# Exploring a minibinder against a Flavobacterium Lrp/AsnC regulator

The target is an Lrp/AsnC family transcriptional regulator from Flavobacterium.

Target sequence: MDKIDARILNVLQKDCTISVKDVAALVGLSYSPTYERIRHLEDLGVIKKRAAILDPYKVGIKLFAYCNITLKMQSKEHLLAFENIIIDIPEIMEITSLSGVYDYMLKIATRDIESYNDFIINKLANIPNIGQYHSNIVMSMIKNETIYPLSED

Starting binder: SREARRREMVRETLASLDGKSSDAENWGKFAISMLQYALETGNEEIARQGEAAYEIYVARYGNQ

Predicted starting complex, target first:
Amino acid sequence: MDKIDARILNVLQKDCTISVKDVAALVGLSYSPTYERIRHLEDLGVIKKRAAILDPYKVGIKLFAYCNITLKMQSKEHLLAFENIIIDIPEIMEITSLSGVYDYMLKIATRDIESYNDFIINKLANIPNIGQYHSNIVMSMIKNETIYPLSED
Amino acid sequence: SREARRREMVRETLASLDGKSSDAENWGKFAISMLQYALETGNEEIARQGEAAYEIYVARYGNQ
């Protein structure tokens, strides 16, 4: 990836609906080489997907929690079994494997505290191999960026 | 006032936490933390969530 690709990606990270013509003007290229670079970045999977970013509160998602989990058994087989169970649970927005005291961090999104309670009782409590979990409710999201800092130099 | 009621919820929950199970402690702490944050910041959505956490805590683990 060269500096021209980084400039294109910085434009598209902010607004992926901008036309190829307008991207070209912003990065100092003509249409055809800009189109070819974007297509190549998509083919390589550098541009993973294009999607709308929602305001969670305006769509009724008013509670976020971070849940740290330790498993009772931590062999590769048990880790994969746990991951396979939780990967498709829609309330779980992020699943991160961690070094240190906890095995995983989950980011959970629900409508409200009542829905969070329902998630705990009906889904989380039914997952085998959980040893301990500790949740923190988000009071404020001060910064939540989707834009990676790319050097254009 | 709403603020006075919320302070009372915090006080009641704090007084009742001693000797409770881990689950009771978790829900009680959710209620206390949310209500205290809302009292300090004026955040009404967090206040509403804290009141709901308090109601869950009282209904499941508390005497009222």
């Amino acid at each position: 990836m060269d500096k021209i690709d980084a400039r294109i990606l910085n434009v598209l990270q902010k607004d992926c609906t901008i036309s190829v013509k307008d991207v070209a003007a912003l990065v100092g290229l003509s249409y055809s080489p800009t189109y070819e670079r974007i297509r190549h970045l998509e083919d390589l999977g550098v541009i993973k997907k294009r999607a709308a970013i929602l305001d969670p509160y305006k769509v009724g998602i008013k509670l976020f929690a971070y849940c740290n989990i330790t498993l009772k058994m931590q062999s590769k087989e048990h880790l994969l079994a746990f991951e396979n169970i939780i990967i498709d649970i829609p309330e779980i927005m992020e699943i991160t494997s961690l070094s240190g005291v906890y095995d995983y961090m989950l980011k959970i999104a629900t409508r409200d505290i009542e829905s969070y309670n329902d998630f705990i009782i009906n889904k989380l409590a039914n997952i085998p191999n959980i040893g301990q979990y500790h949740s923190n409710i988000v009071m404020s999201m001060i910064k939540n960026e989707t834009i990676y800092p790319l050097s254009e130099d | 006032s709403r603020e006075a009621r919320r302070r009372e919820m915090v006080r009641e929950t704090l007084a009742s936490l001693d000797g409770k199970s881990s689950d009771a402690e978790n829900w009680g702490k959710f209620a206390i933390s949310m209500l205290q944050y809302a009292l300090e910041t004026g955040n009404e959505e967090i206040a509403r969530q804290g009141e709901a956490a308090y109601e869950i805590y009282v209904a499941r683990y508390g005497n009222q």

Every structure and binding effect here is a computational prediction, not a measurement.

## Candidate 1: Y37F/E45R/R60I

The binder's Y37, on helix 2, rests against target M139. On helix 3, E45 grazes target K62 and R60 hydrogen-bonds to target N117. Would Y37F/E45R/R60I make a stronger or weaker binder?

Prediction: Weaker.

The model cannot place this candidate confidently. Arginine might repel target K62, but the three substitutions cannot be separated.

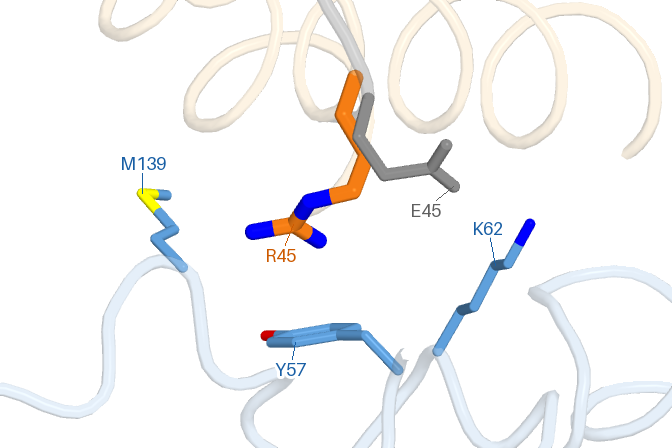
E45R near target Y57, K62 and M139, with the old side chain gray, the new one orange and target residues blue. Each close-up shows one of several predicted models, with close polar atoms joined by dashes; the text counts only contacts that most of the models share.

## Candidate 2: R60Y

R60Y alone replaces the arginine that hydrogen-bonds to target N117. Does affinity improve?

Prediction: No, expected affinity holds about steady.

Y60 finds no lasting contact, while binder E45 settles against target Y57. The arginine's hydrogen bond seems dispensable.

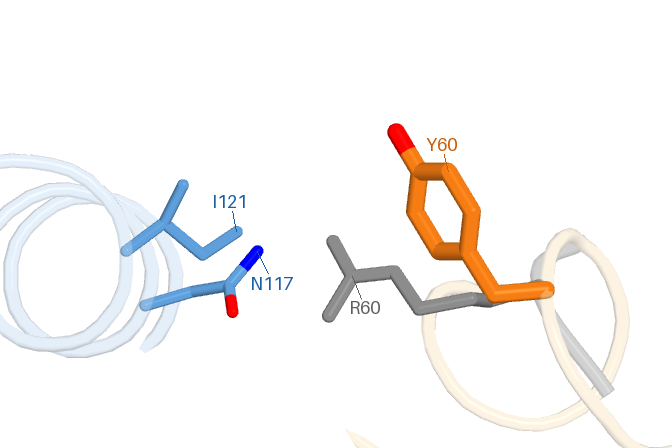
R60Y beside target N117 and I121.

## Candidate 3: Y37P/R48E/A53I

Binder Y37 lies against target M139. On helix 3, R48 brushes target D112 and E114, and A53 brushes target I113. Which way does Y37P/R48E/A53I shift affinity?

Prediction: Downward; affinity likely drops.

No reliable pose emerges. Proline may disrupt helix 2, or glutamate may repel the target's acidic residues.

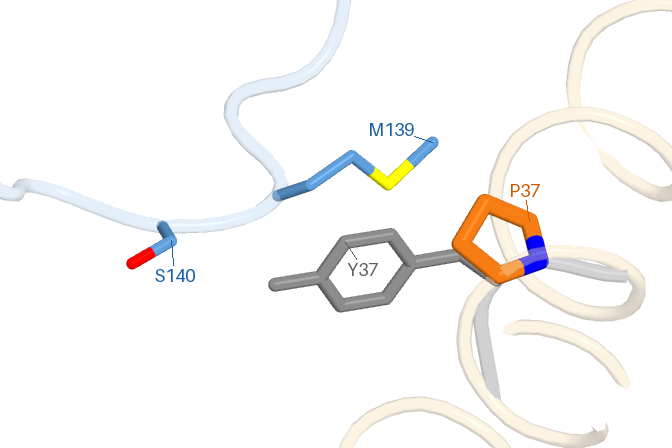
Y37P overlaid on the earlier pose, near target M139 and S140.

## Candidate 4: Q49S/A52G/A53S

On binder helix 3, Q49 hydrogen-bonds to the backbone of target K62 and I113 and leans on D112. A52 and A53 skim target I113, with A52 also near E114. Is Q49S/A52G/A53S worth making?

Prediction: Probably not; binding is predicted to fall.

The placement becomes uncertain. Serine may be too short to replace Q49, and glycine could loosen the helix.

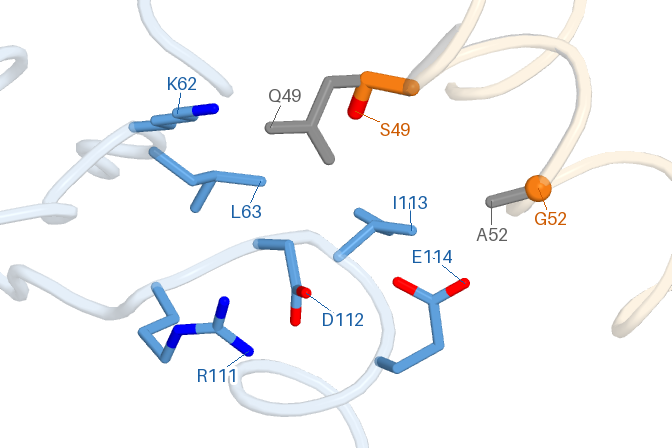
Q49S/A52G overlaid on the earlier pose, near target K62, D112, I113 and E114.

## Candidate 5: Q49A

Q49A changes only the glutamine that bridges the backbone of target K62 and I113. Is the result stronger or weaker?

Prediction: Weaker.

There is no dependable pose. Alanine's side chain cannot form hydrogen bonds, suggesting that glutamine's amide helps anchor helix 3.

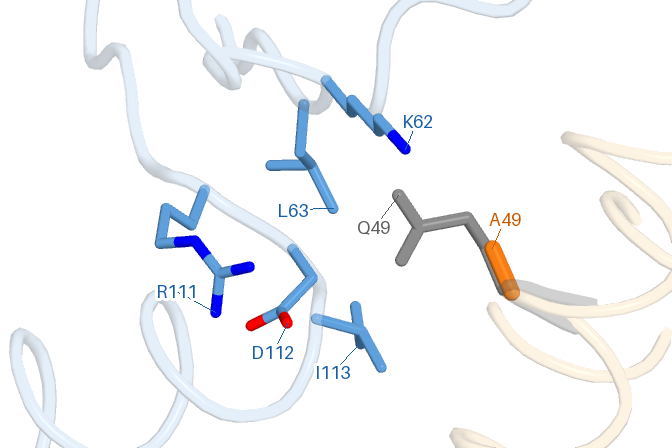
Q49A overlaid on the earlier pose, near target K62, D112 and I113.

## Candidate 6: D23M/R48K/Q49H

Binder D23, on helix 2, grazes target Y133. R48 sits near target D112 and E114, and Q49 bonds to the target backbone. Does D23M/R48K/Q49H improve affinity?

Prediction: No, expected affinity drops.

The model settles on no clear arrangement. Histidine may not reproduce glutamine's bonding geometry, though the other substitutions could contribute.

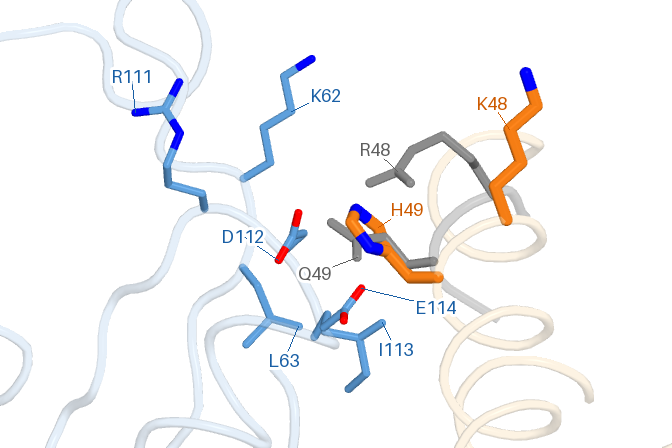
Q49H/R48K near target K62, D112, I113 and E114.

## Candidate 7: A52Y

Binder A52 lightly touches target I113 and E114. In which direction does A52Y move affinity?

Prediction: Downward; a loss is likely.

The candidate has no trustworthy pose. Helix 3 may pass too close to the target here to accommodate an aromatic ring.

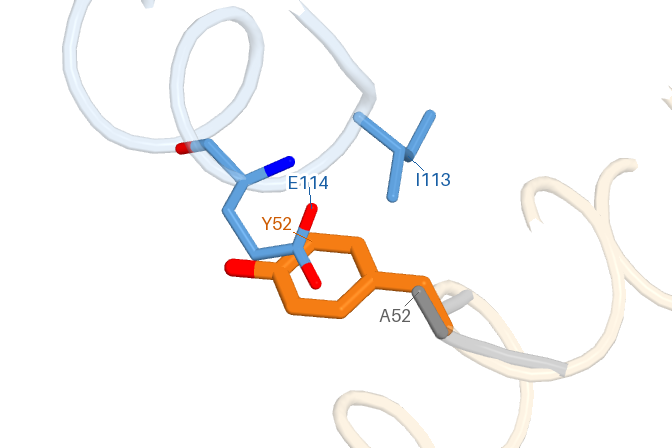
A52Y overlaid on the earlier pose, beside target I113 and E114.

## Candidate 8: W27S

W27, on binder helix 2, nestles against I113, Y116 and N117 on a target helix. Is W27S worth trying?

Prediction: Probably not; weaker binding is predicted.

Confidence in the pose is lost. Serine presumably leaves bare the surface that tryptophan's broad ring covers.

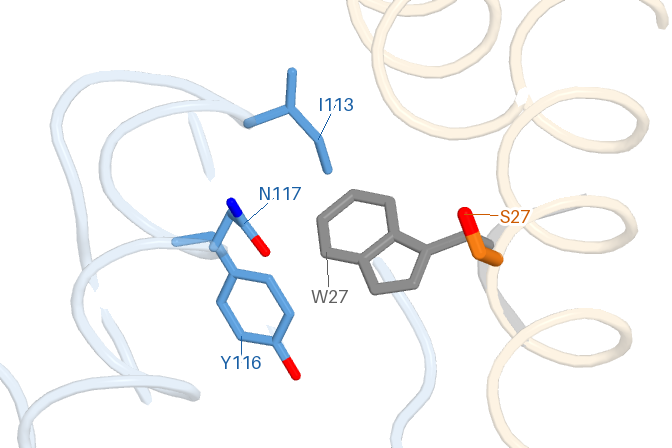
W27S overlaid on the earlier pose, near target I113, Y116 and N117.

## Candidate 9: I46V

I46, on binder helix 3, contacts target M139. Would you call I46V stronger or weaker?

Prediction: Neither; comparable to the running best.

The shorter valine makes no persistent contact. Binder M34 and Y37 may cover target M139 well enough without it.

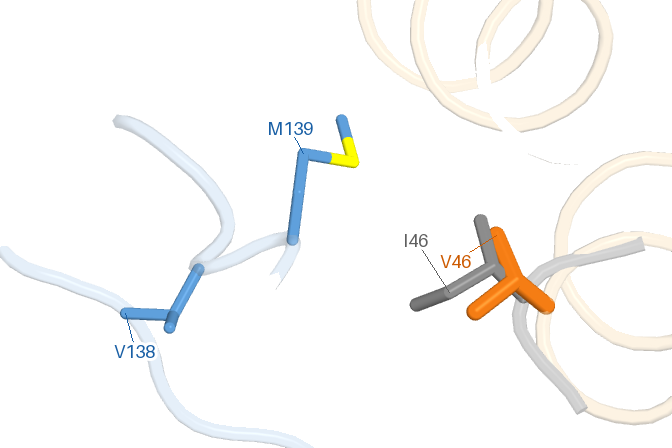
I46V beside target V138 and M139.

## Candidate 10: F30R

F30, on binder helix 2, sits against target Y116, S135 and I137. Does F30R raise affinity?

Prediction: No, modelled affinity falls.

No convincing pose appears. Burying a charge against this largely nonpolar patch is probably costly.

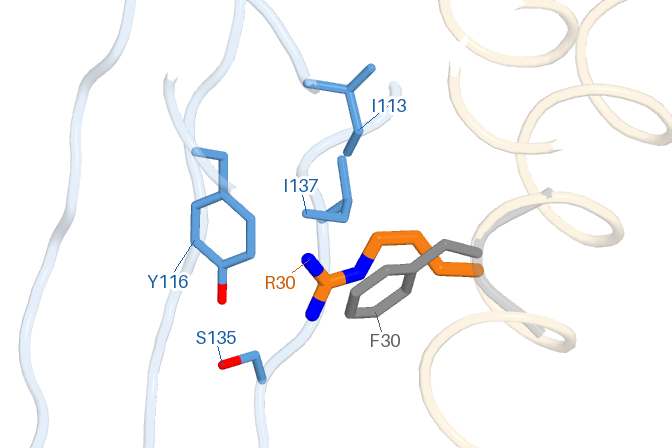
F30R overlaid on the earlier pose, near target Y116, S135 and I137.

## Candidate 11: F30I

F30I replaces the same ring, which touches target Y116, S135 and I137. Which way does affinity go?

Prediction: Sharply upward; this becomes the running best.

I30 keeps only the contact with target I137. However, binder N26 now meets target H134 and hydrogen-bonds to the S135 backbone, and binder E45 rests on target K62. A smaller, still hydrophobic side chain may let helix 2 sit closer to the target strand.

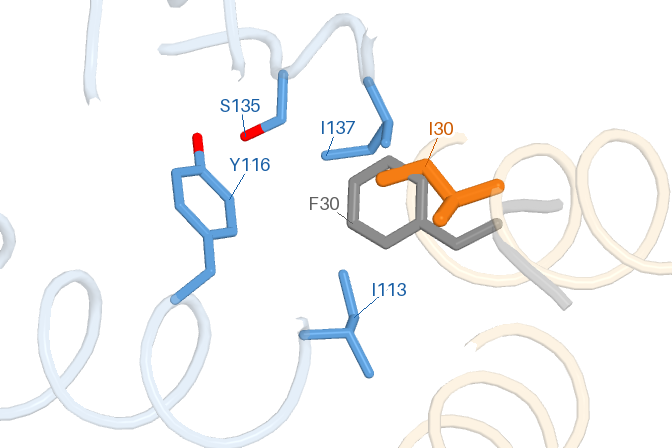
F30I near target Y116, S135 and I137.

## Candidate 12: S22E/D23E/Y61F

Binder S22, on helix 2, and Y61, on helix 3, have no stable target contacts, while D23 grazes target Y133. Is S22E/D23E/Y61F worthwhile?

Prediction: Probably, yes. A gain is predicted, and these substitutions join F30I in the running best.

E22 hydrogen-bonds to target Q132, and E23 both bonds to and lies against target Y133. F61 stays out of contact. Binder W27 gains a hydrogen bond to target Y133 and binder I56 meets target I113, though E45 leaves target K62. Glutamate's reach plausibly helps, but no substitution is tested alone.

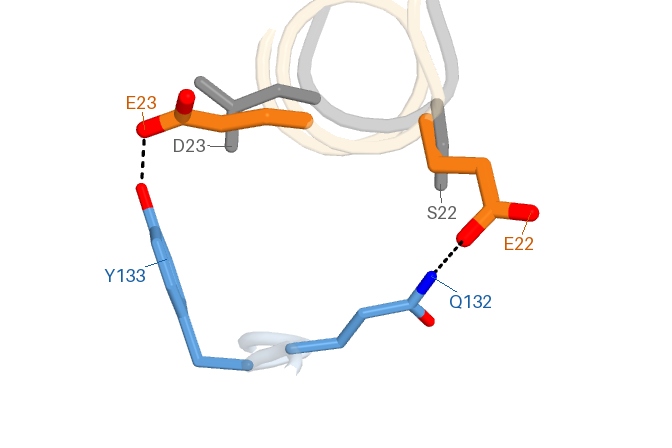
D23E/S22E beside target Q132 and Y133.

## Candidate 13: I30S/M34F/A53E

On binder helix 2, I30 touches target I137, and M34 spans I137 and M139. Binder A53 skims target I113. Would I30S/M34F/A53E be stronger or weaker?

Prediction: Much weaker.

The model finds no secure placement. Lost hydrophobic contact at 30, a rigid ring at 34 or a charge at 53 could each be responsible.

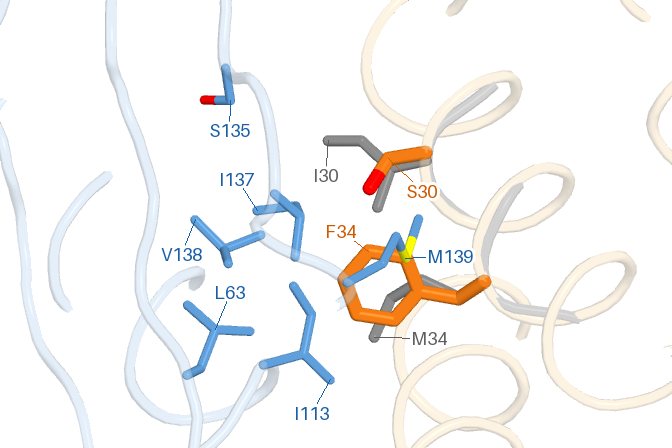
M34F/I30S overlaid on the earlier pose, near target S135, I137 and M139.

## Candidate 14: N26F/R48K/Q49R

Binder N26 touches target H134 and bonds to the S135 backbone. R48 lies near the similarly charged target K62, and Q49 bonds to the backbone of target K62 and I113. Does N26F/R48K/Q49R improve affinity?

Prediction: No, expected affinity drops steeply.

The pose is unresolved. Replacing both backbone-binding amides is a plausible cause, although their separate effects are unknown.

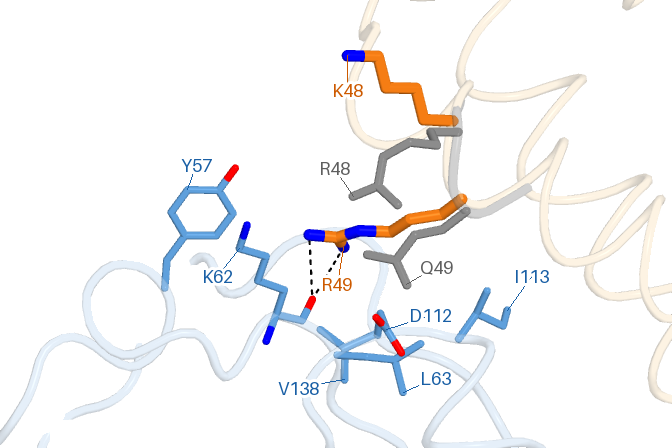
Q49R/R48K near target K62, D112 and I113.

## Candidate 15: R2E

R2, on binder helix 1, has no regular contact with the target. How does R2E shift affinity?

Prediction: In neither direction; affinity is likely unchanged.

E2 also stays clear of the target, which probably explains the tolerance. A salt bridge appears between binder R48 and target D112 without evident benefit, and the running best stays.

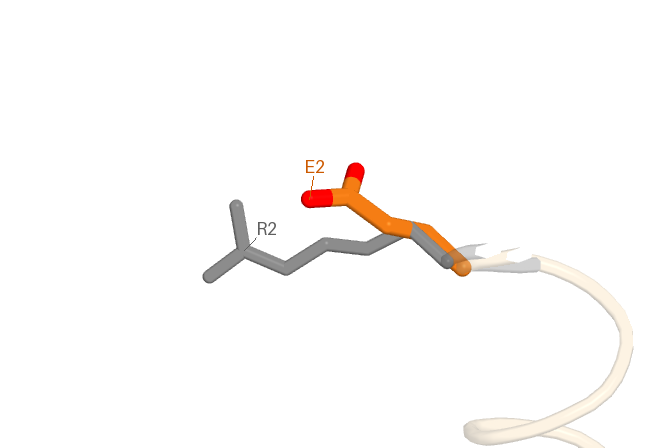
R2E, with no target residue close enough to show.

## Candidate 16: I30F/S33E/A52K

Binder I30 rests on target I137, S33 on helix 2 brushes target M139, and A52 now sits against target E114. Is I30F/S33E/A52K worth making?

Prediction: Probably not; a large loss is predicted.

F30 touches target S135 and I137, while E33 and K52 keep their predecessors' contacts. Binder I56 reaches target E114, but E22 and E23 lose their hold on target Q132 and Y133. The restored ring may displace helix 2, consistent with candidate 11, though it is not isolated here.

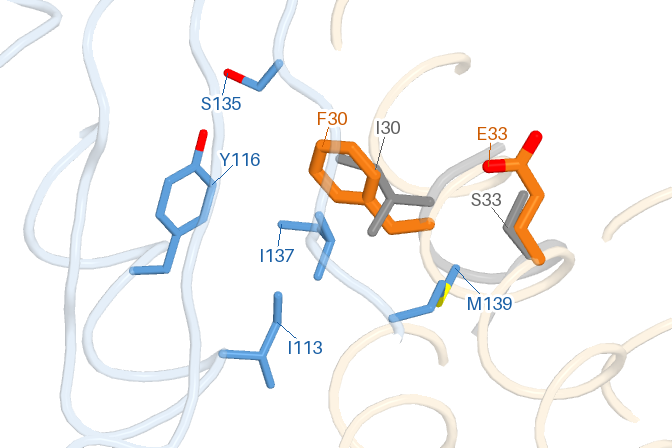
I30F/S33E near target S135, I137 and M139.

## Candidate 17: W27D

Binder W27 covers target I113, Y116 and N117 and hydrogen-bonds to Y133. Is W27D stronger or weaker?

Prediction: Far weaker.

D27 only grazes target N117, and binder E23 loses target Y133. Binder N26 moves from target H134 to Y133 and gains a bond to S135, while E22 leans on target Q132. As with serine, a small polar residue apparently cannot replace the ring.

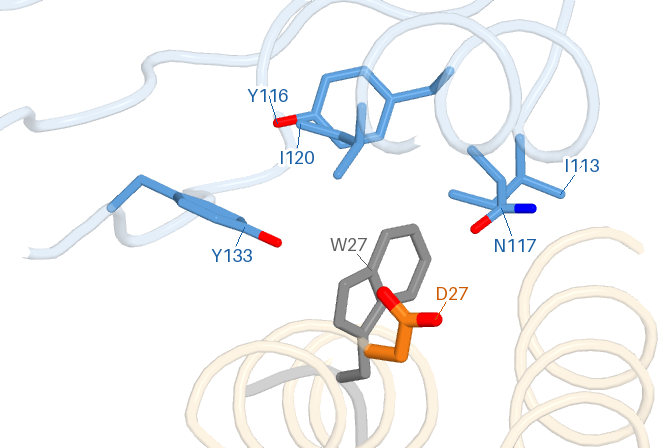
W27D near target I113, Y116, N117 and Y133.

## Candidate 18: W27L/I46Y/R60T

Binder W27 contacts target I113, Y116, N117 and Y133, I46 touches target M139, and R60 bonds to target N117. Does W27L/I46Y/R60T improve affinity?

Prediction: No, modelled affinity falls sharply.

L27 only brushes target N117, T60 has no lasting partner, and E22 and E23 lose their hydrogen bonds. Y46 retains target M139 and bonds to the V138 backbone, while binder E45, R48 and I56 engage target K62, D112 and E114, respectively. These gains seemingly cannot compensate. Losing tryptophan is the likeliest cause, given the single substitutions at 27.

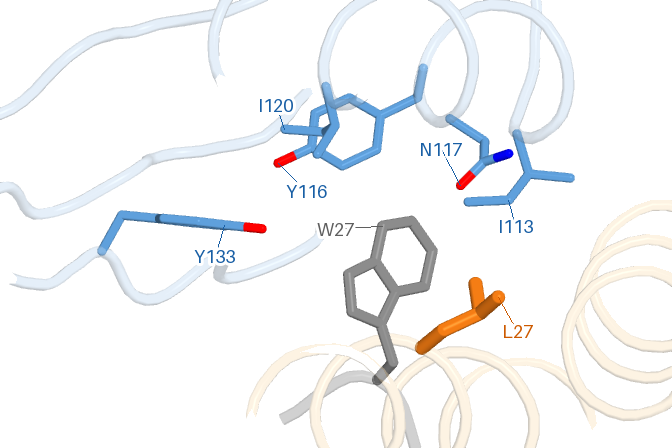
W27L near target I113, Y116, N117 and Y133.

## What this target wants from a binder

The best design is candidate 12, carrying S22E/D23E/F30I/Y61F. It has a confidently modelled interface and is predicted to bind far better than the start.

Final binder: SREARRREMVRETLASLDGKSEEAENWGKIAISMLQYALETGNEEIARQGEAAYEIYVARFGNQ

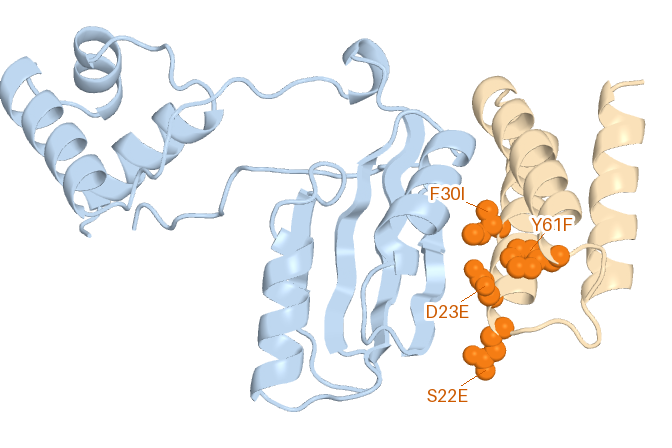
The final complex, with the target pale blue, the binder pale orange and changed side chains as orange spheres.

On binder helix 2, the predictions favor tryptophan at 27, covering target I113, Y116 and N117, and a compact hydrophobic residue at 30, with isoleucine against target I137. M34 and Y37 extend the packing toward target M139, though neither is tested alone. Polar residues line the target strand: N26 at the S135 backbone, and glutamates at 22 and 23 reaching Q132 and Y133.

On helix 3, they favor glutamine at 49 for bonding to the target backbone and a small residue at 52. Binder positions 2, 46 and 60 tolerate the single substitutions tried.

The predictions argue against shrinking W27, putting a ring or positive charge at 30, removing the Q49 amide, or crowding position 52.